Q: How does a binder grip a patch of strands and loops where aromatic rings and histidines lie among acidic side chains? The target is a bacterial bleomycin resistance protein, and the binder is a nanobody, numbered sequentially along its chain.

Target: MIVHQTCPVLRIEDAREALNFWCETAGFAKDWEHRFEPGFPLYVQVSRGGLVLHLSQHQGDAPPGGLVFVRLEGLAAFCTELQQAGLAVAIRDQDWGQEMELRDPFGNRIRFCETPPAG

Starting nanobody: EVQLQASGGGLVQPGGSLRLSCAASGISVDEYFMSWYRQAPGKQREVVATIFFFGKIFYQDSVEGRFTISRDMAKNTVYLQMNSLKPEDTAVYFCNARPPYDASEQYWGQGTQVTVSS

The predicted pose of the binder on its target:
Amino acid sequence: MIVHQTCPVLRIEDAREALNFWCETAGFAKDWEHRFEPGFPLYVQVSRGGLVLHLSQHQGDAPPGGLVFVRLEGLAAFCTELQQAGLAVAIRDQDWGQEMELRDPFGNRIRFCETPPAG
Amino acid sequence: EVQLQASGGGLVQPGGSLRLSCAASGISVDEYFMSWYRQAPGKQREVVATIFFFGKIFYQDSVEGRFTISRDMAKNTVYLQMNSLKPEDTAVYFCNARPPYDASEQYWGQGTQVTVSS
Repeated sequence: MIVHQTCPVLRIEDAREALNFWCETAGFAKDWEHRFEPGFPLYVQVSRGGLVLHLSQHQGDAPPGGLVFVRLEGLAAFCTELQQAGLAVAIRDQDWGQEMELRDPFGNRIRFCETPPAG
Repeated sequence: EVQLQASGGGLVQPGGSLRLSCAASGISVDEYFMSWYRQAPGKQREVVATIFFFGKIFYQDSVEGRFTISRDMAKNTVYLQMNSLKPEDTAVYFCNARPPYDASEQYWGQGTQVTVSS
């Protein structure tokens, strides 16, 4: 088995609020979007630093309140950036490492955990 | 040059079946949002089904369970299998290709007529 990409699918409600949070506030790029027509459910890909998410208004895709765990490098700088954008986020020391939880307006959560240095 | 050639329409009785084909050239059908639209006389064109470039599928509510969109990458062709056809499915059906990153390159095929009547 060769995996080419993993894309968690997260449930969103208001499309404008979702794009404002993920793109304007959290600094993700909007890669592409799909809607049948204006006013139909949105499906969108957003990405940042190798993290790729699908955000879906479609009832059958994802349940509300998704949770994703992400290992990364550079957590402190990312946390500072989000705080400067007005988000109430903080790094907490857990038994498994330094972690920051990001919550979107729809109850989705991402737990970003700093990757320990090799060696 | 991108070309989409839709075919497979015809006259069929209620409850019958038809399979529409959209042969693509100039693009790969797995790199685009590929859709079927339809337009009945005097009505606005409406989406019927879409298959995303990575294979995810969405249907209009009125056709879900009766119609199936699919594709064959070896033939670079998109299909719409239409079962349990009803008079309200009568329309000209159009194939559409839309790139994920630049909607200005959207392409339409010529229509194929589907008529469902007793």

A: It has to cover the rings while accommodating the charges beside them. Every structure and binding outcome here comes from computation, not measurement. Each design makes swaps in the nanobody and is compared with the reference, the best design so far, which is initially the starting sequence.

Q: The first design has F52Y and Y101Q. In CDR2, Phe52 rests against target His34 and Tyr43; in CDR3, Tyr101 lies on target Asp31 and Trp32. How does the pair change predicted affinity?

A: It probably lowers it. No reliable bound arrangement emerges. An added hydroxyl at 52 or the lost ring at 101 could be responsible.

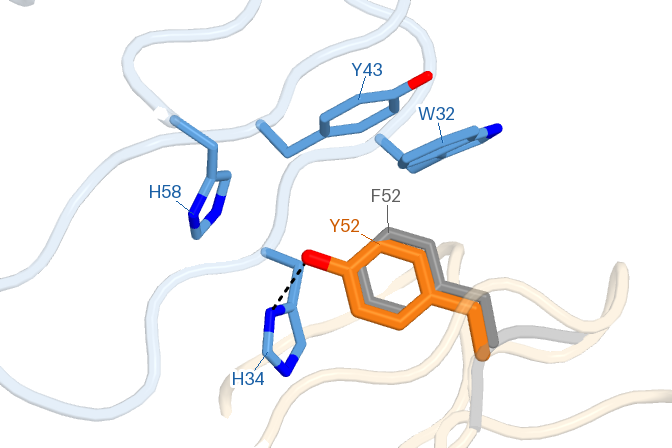
F52Y near target Trp32, His34, Tyr43 and His58, with the old side chain gray, the new one orange and target residues blue. In every panel, a dashed line is a polar contact in that particular model; a bond that most other predictions lack is treated as absent in the text.

Q: Ala103 in CDR3 makes no consistent contact. Is the A103E variant predicted to be a stronger binder?

A: No, it binds about as well in the model, and the reference stands. Glu103 sits near the like charge of target Glu33, while binder Phe52 picks up target Trp32. Any repulsion seems small or offset.

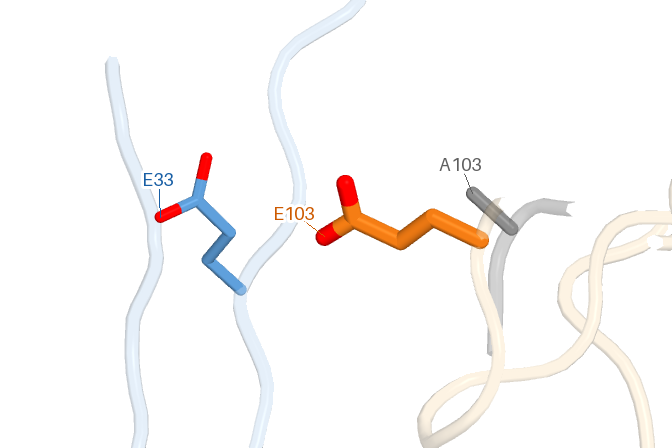
A103E beside target Glu33.

Q: In CDR2, Phe54 touches target Trp32 and His54, and Tyr59 grazes target Phe36. Is F54I with Y59N a predicted improvement?

A: No, a step backward, with no dependable placement on the target. Branched isoleucine may cover those rings less well than flat phenylalanine, but the swap at 59 could also matter.

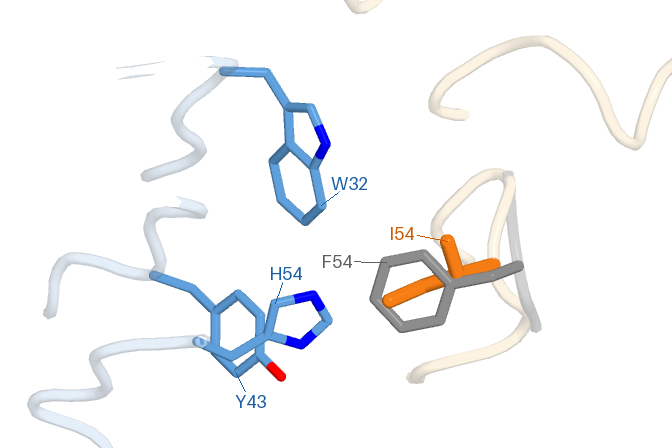
F54I with target Trp32, Tyr43 and His54.

Q: Phe33 in CDR1 sits against target Trp32 and His34. Explain briefly what F33L does to binding.

A: It severely erodes predicted binding, and the model cannot settle on a complex. Leucine is still hydrophobic, so the position likely needs the shape of a ring as well.

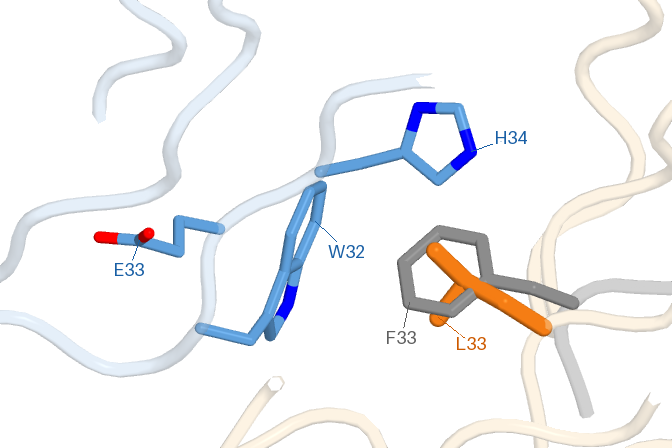
F33L with target Trp32, Glu33 and His34.

Q: Next come F52L, F53H and A103E together. Phe52 meets target His34 and Tyr43, Phe53 meets target Trp32, and Ala103 has no regular partner. How does affinity change?

A: The prediction rises, and this becomes the reference. Leu52 contacts target Trp32 and His34, His53 stays on that tryptophan, and Glu103 just brushes target Glu33. Binder Phe58 also reaches target His34. Since A103E alone changes little, the CDR2 swaps are the likelier source, perhaps through a better fit around the tryptophan, though neither is isolated.

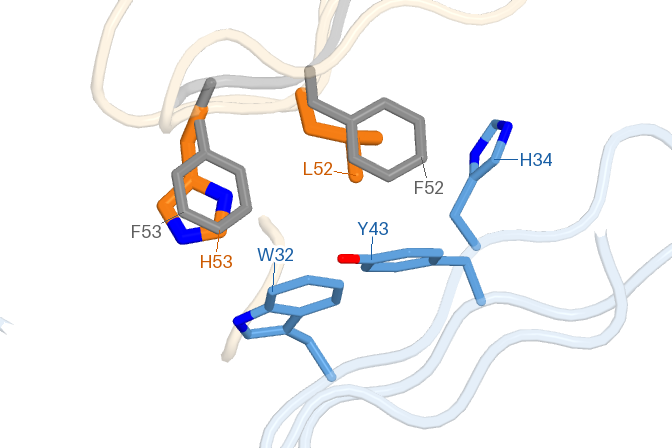
F52L and F53H with target Trp32, His34 and Tyr43.

Q: Neither Ser28 in CDR1 nor Pro99 in CDR3 touches the target consistently. Is the S28A and P99N variant a stronger binder?

A: Yes, it is predicted to be stronger, and both swaps carry forward. Neither new residue makes a lasting contact, although binder Thr50 gains contact with target Phe36. Altered loop shape is possible, but the contacts offer little explanation.

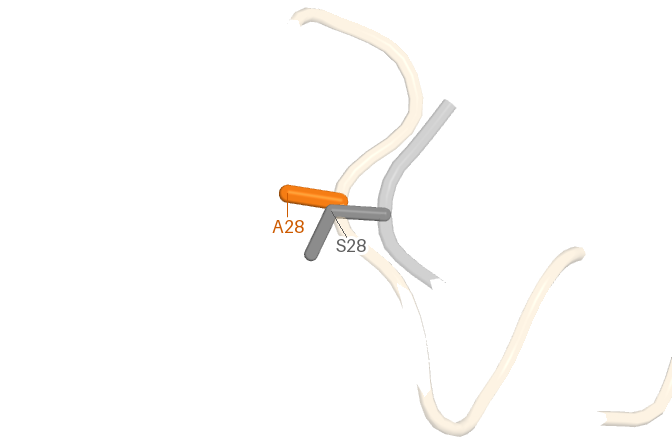
S28A, with no target residue close enough to draw.

Q: Gln106 in CDR3 also lacks a stable partner. Does Q106E improve on the reference?

A: Yes, a computed improvement, making this the new reference. Glu106 stays out of regular contact, and binder Thr50 loses target His34. The contacts do not account for the gain.

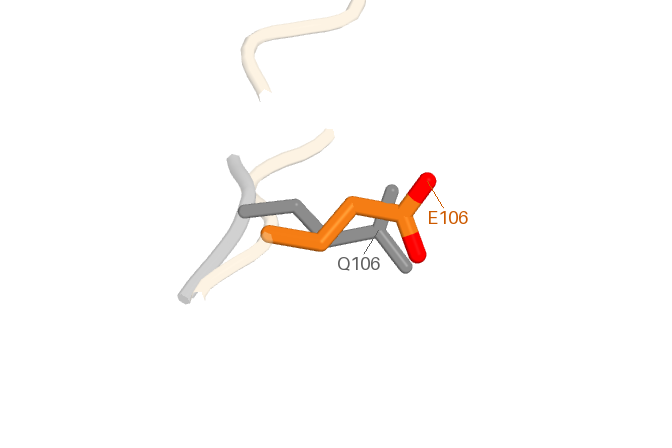
Q106E, with no target residue near enough to show.

Q: Phe33 touches target Trp32 and His34, Leu52 touches that same histidine, and Glu103 lies near target Glu33. What do F33Y, L52M and E103R together do to binding?

A: They sharply erode it in the prediction, leaving no trustworthy bound structure. Arginine might seem a natural partner for the target's glutamate, but any benefit could be hidden by a poor fit at 33 or 52.

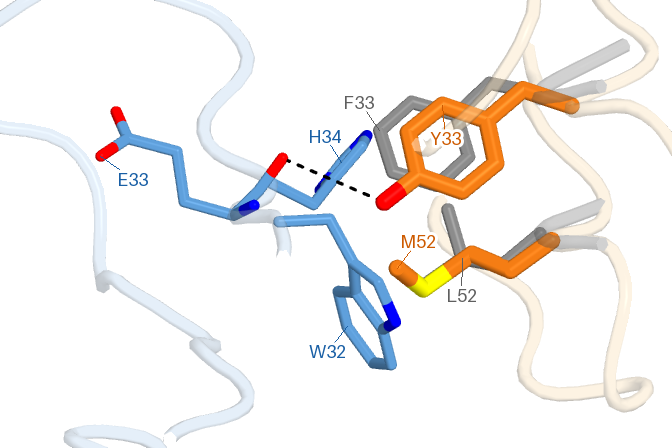
F33Y and L52M with target Trp32, Glu33 and His34.

Q: In the reference, Phe54 nestles against target Trp32, Tyr43 and His54. How does F54H change affinity?

A: It probably lowers it a great deal. The new histidine keeps target Trp32 and His54 but loses Tyr43. Binder Thr50, Leu52 and Phe58 gain contacts with target His34, Trp32 and Tyr43, respectively, without making up the loss. A smaller, more polar ring seems ill suited to this aromatic cluster.

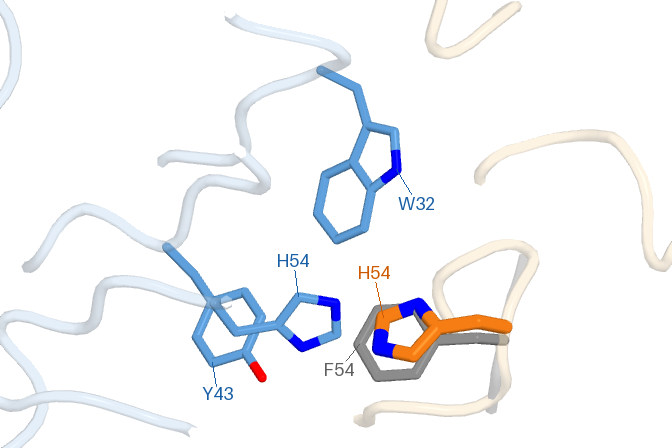
F54H among target Trp32, Tyr43 and His54.

Q: Thr50 in CDR2 leans on target Phe36, and Pro100 in CDR3 on target Trp32. Is the T50D and P100S variant a stronger binder?

A: No, it is predicted to be much weaker. Both contacts persist, and Asp50 even adds a hydrogen bond to target His34. Burying a charge beside a phenyl ring may cost more than that bond repays, or losing proline may loosen CDR3.

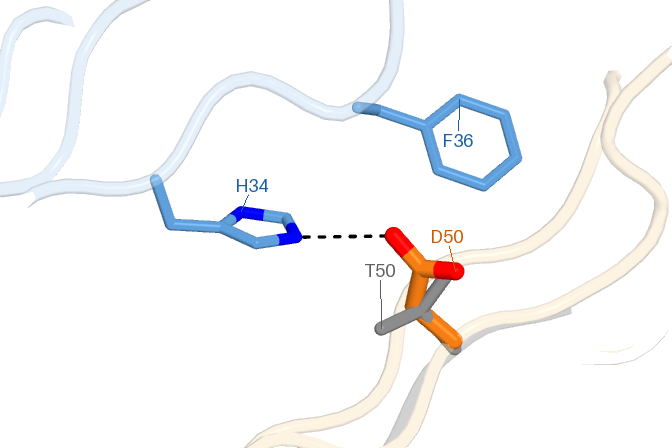
T50D with target His34 and Phe36.

Q: Lys56 in CDR2 lies along target Tyr43 and forms a salt bridge with target Asp61. Is K56R expected to be an improvement?

A: No, roughly equal, so lysine stays. Arginine keeps both interactions, suggesting that either long, positive side chain can do the job.

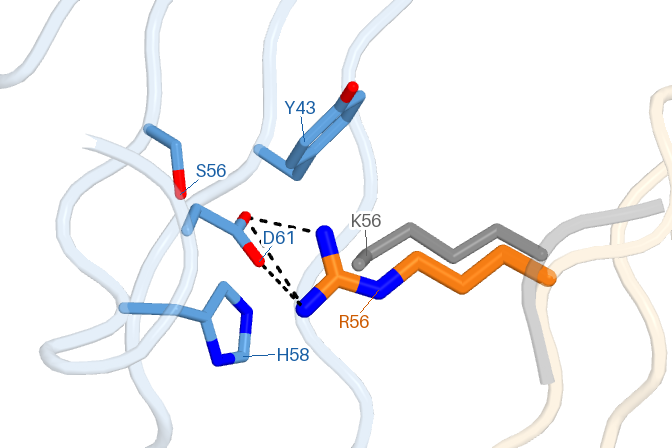
K56R with target Tyr43, Ser56, His58 and Asp61.

Q: Phe33 still rests on target Trp32 and His34. What does F33L do to binding in the current reference?

A: It greatly erodes predicted binding, again without a credible complex. The swaps adopted since the start apparently do not relieve the need for this ring.

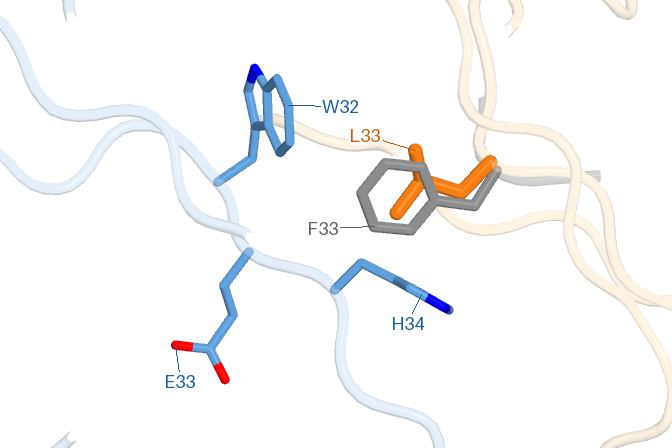
F33L beside target Trp32, Glu33 and His34.

Q: Back to Phe54, which contacts target Trp32, Tyr43 and His54. How does F54W change affinity?

A: It probably lowers it steeply. Tryptophan keeps those partners, but the surroundings shift. Binder Val47 loses target Glu37, Thr50 trades target Phe36 for His34, Phe33 gains target Glu33, and Leu52 gains target Trp32. The larger ring may nudge the nanobody out of its preferred seat.

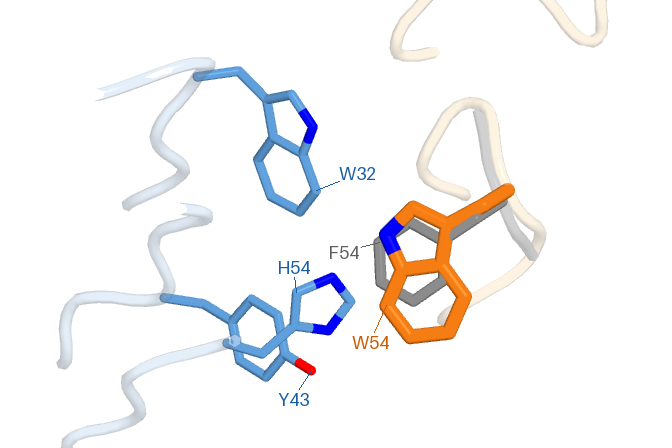
F54W among target Trp32, Tyr43 and His54.

Q: Consider F33Y, F54M and Y101F. The old residues all touch target Trp32, with Phe33 also on target His34, Phe54 on target Tyr43 and His54, and Tyr101 on target Asp31. Is this a stronger binder?

A: No, far weaker by prediction. Tyr33 keeps target His34 and hydrogen bonds to the backbone of target Glu33, but leaves Trp32. Met54 retains only the tryptophan, while Phe101 preserves the old contacts. Reduced aromatic packing at 33 and 54 is a plausible cause, though the swaps cannot be separated.

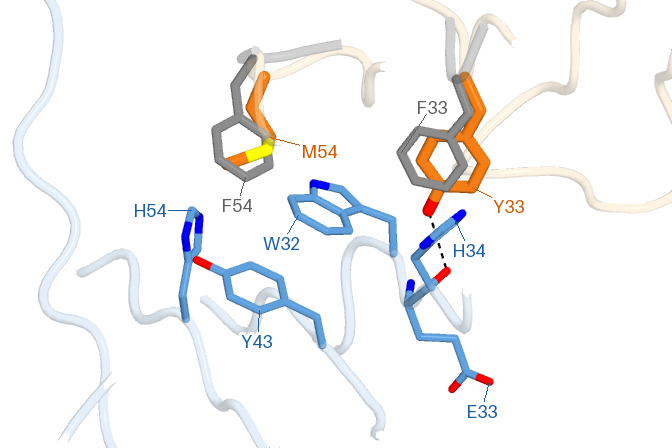
F33Y and F54M with target Trp32, Glu33, His34, Tyr43 and His54.

Q: In the reference, His53 both presses against target Trp32 and hydrogen bonds to it. Is H53I an improvement?

A: No, a predicted step backward. Isoleucine only skims the tryptophan and loses the hydrogen bond. Histidine probably suits this spot by combining a flat face with polar atoms.

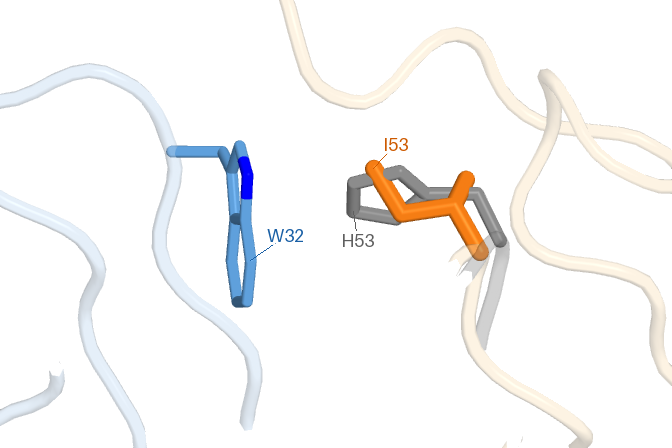
H53I beside target Trp32.

Q: Leu52 lies against target His34, and Pro100 against target Trp32. Explain briefly what L52D with P100K does to binding.

A: It badly erodes computed binding, and no convincing docked arrangement remains. Both swaps put charges where nonpolar side chains cover target rings, so either could be paying to shed water.

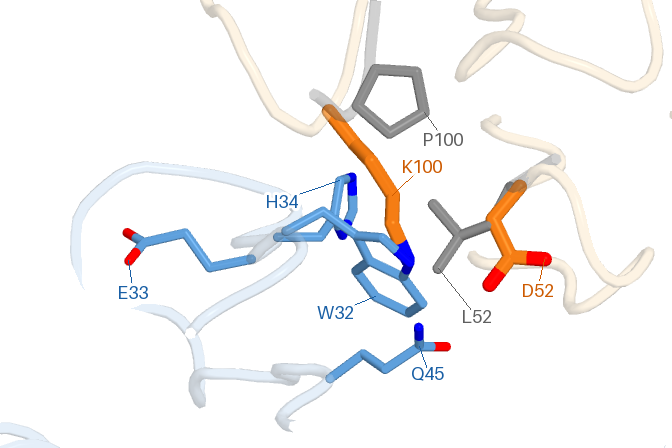
P100K and L52D laid onto the earlier design's pose, with target Trp32, Glu33, His34 and Gln45.

Q: Phe58 in CDR2 contacts target His34, Phe36 and His58, Tyr59 grazes target Phe36, and Pro100 meets target Trp32. How do F58R, Y59V and P100K change affinity?

A: They probably lower it substantially. Arg58 loses target His34 but keeps its other partners, adding a hydrogen bond to target His58 and a salt bridge to target Asp61. Val59 and Lys100 keep the old contacts. Binder Phe33 gains target Glu33 and Thr50 gains target His34, while His53 loses its hydrogen bond to target Trp32. Every design replacing Pro100 fares poorly, which makes P100K a suspect, but that position never changes alone.

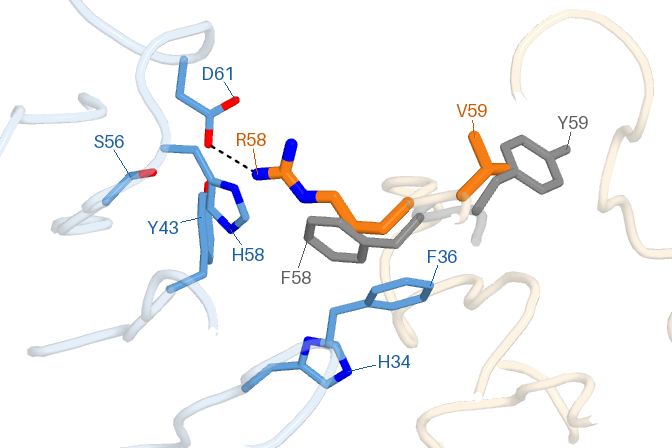
F58R and Y59V with target His34, Phe36, Tyr43, Ser56, His58 and Asp61.

Q: Again Phe58 starts against target His34, Phe36 and His58. Is the F58L variant a stronger binder?

A: No, it is expected to bind about as well, so phenylalanine stays. Leucine keeps target Phe36 and His58 but loses His34, and binder Phe33 gains target Glu33. Hydrophobic bulk seems sufficient here, even without a ring.

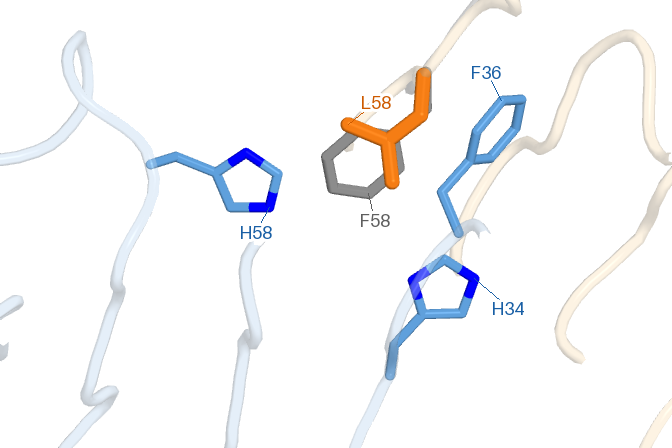
F58L with target His34, Phe36 and His58.

Q: Which design comes out best overall?

A: The one carrying S28A, F52L, F53H, P99N, A103E and Q106E. It is predicted to bind far better than the start, with moderate confidence in the modelled interface.

Final nanobody: EVQLQASGGGLVQPGGSLRLSCAASGIAVDEYFMSWYRQAPGKQREVVATILHFGKIFYQDSVEGRFTISRDMAKNTVYLQMNSLKPEDTAVYFCNARNPYDESEEYWGQGTQVTVSS

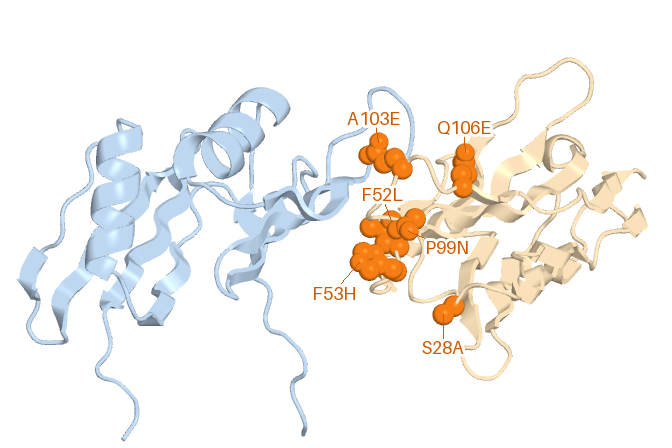
The whole final complex, with the target pale blue, the binder pale orange and side chains that differ from the start as orange spheres.

Q: What does this target want from a binder?

A: The predictions favor close-fitting cover for its rings, especially target Trp32 and His34. The clearest preferences are phenylalanine at binder positions 33 and 54: leucine is a poor substitute at 33, as are histidine and tryptophan at 54. They also favor histidine over isoleucine at 53, and accept lysine or arginine at 56, opposite target Asp61, and phenylalanine or leucine at 58.

Evidence from combined swaps supports keeping Thr50, Leu52, Pro100 and a ring at 101. In the framework, Val47 touches target Phe36 and Glu37, and Gln60 hydrogen bonds to that glutamate, though neither is varied. Ala28 with Asn99, and Glu106, are favored for reasons the contacts leave unclear.

The predictions argue against resizing the rings at 33 and 54, and more tentatively against placing charges on the target's aromatic faces. Designs that gain a hydrogen bond or salt bridge while disturbing that packing still come out much weaker in the models.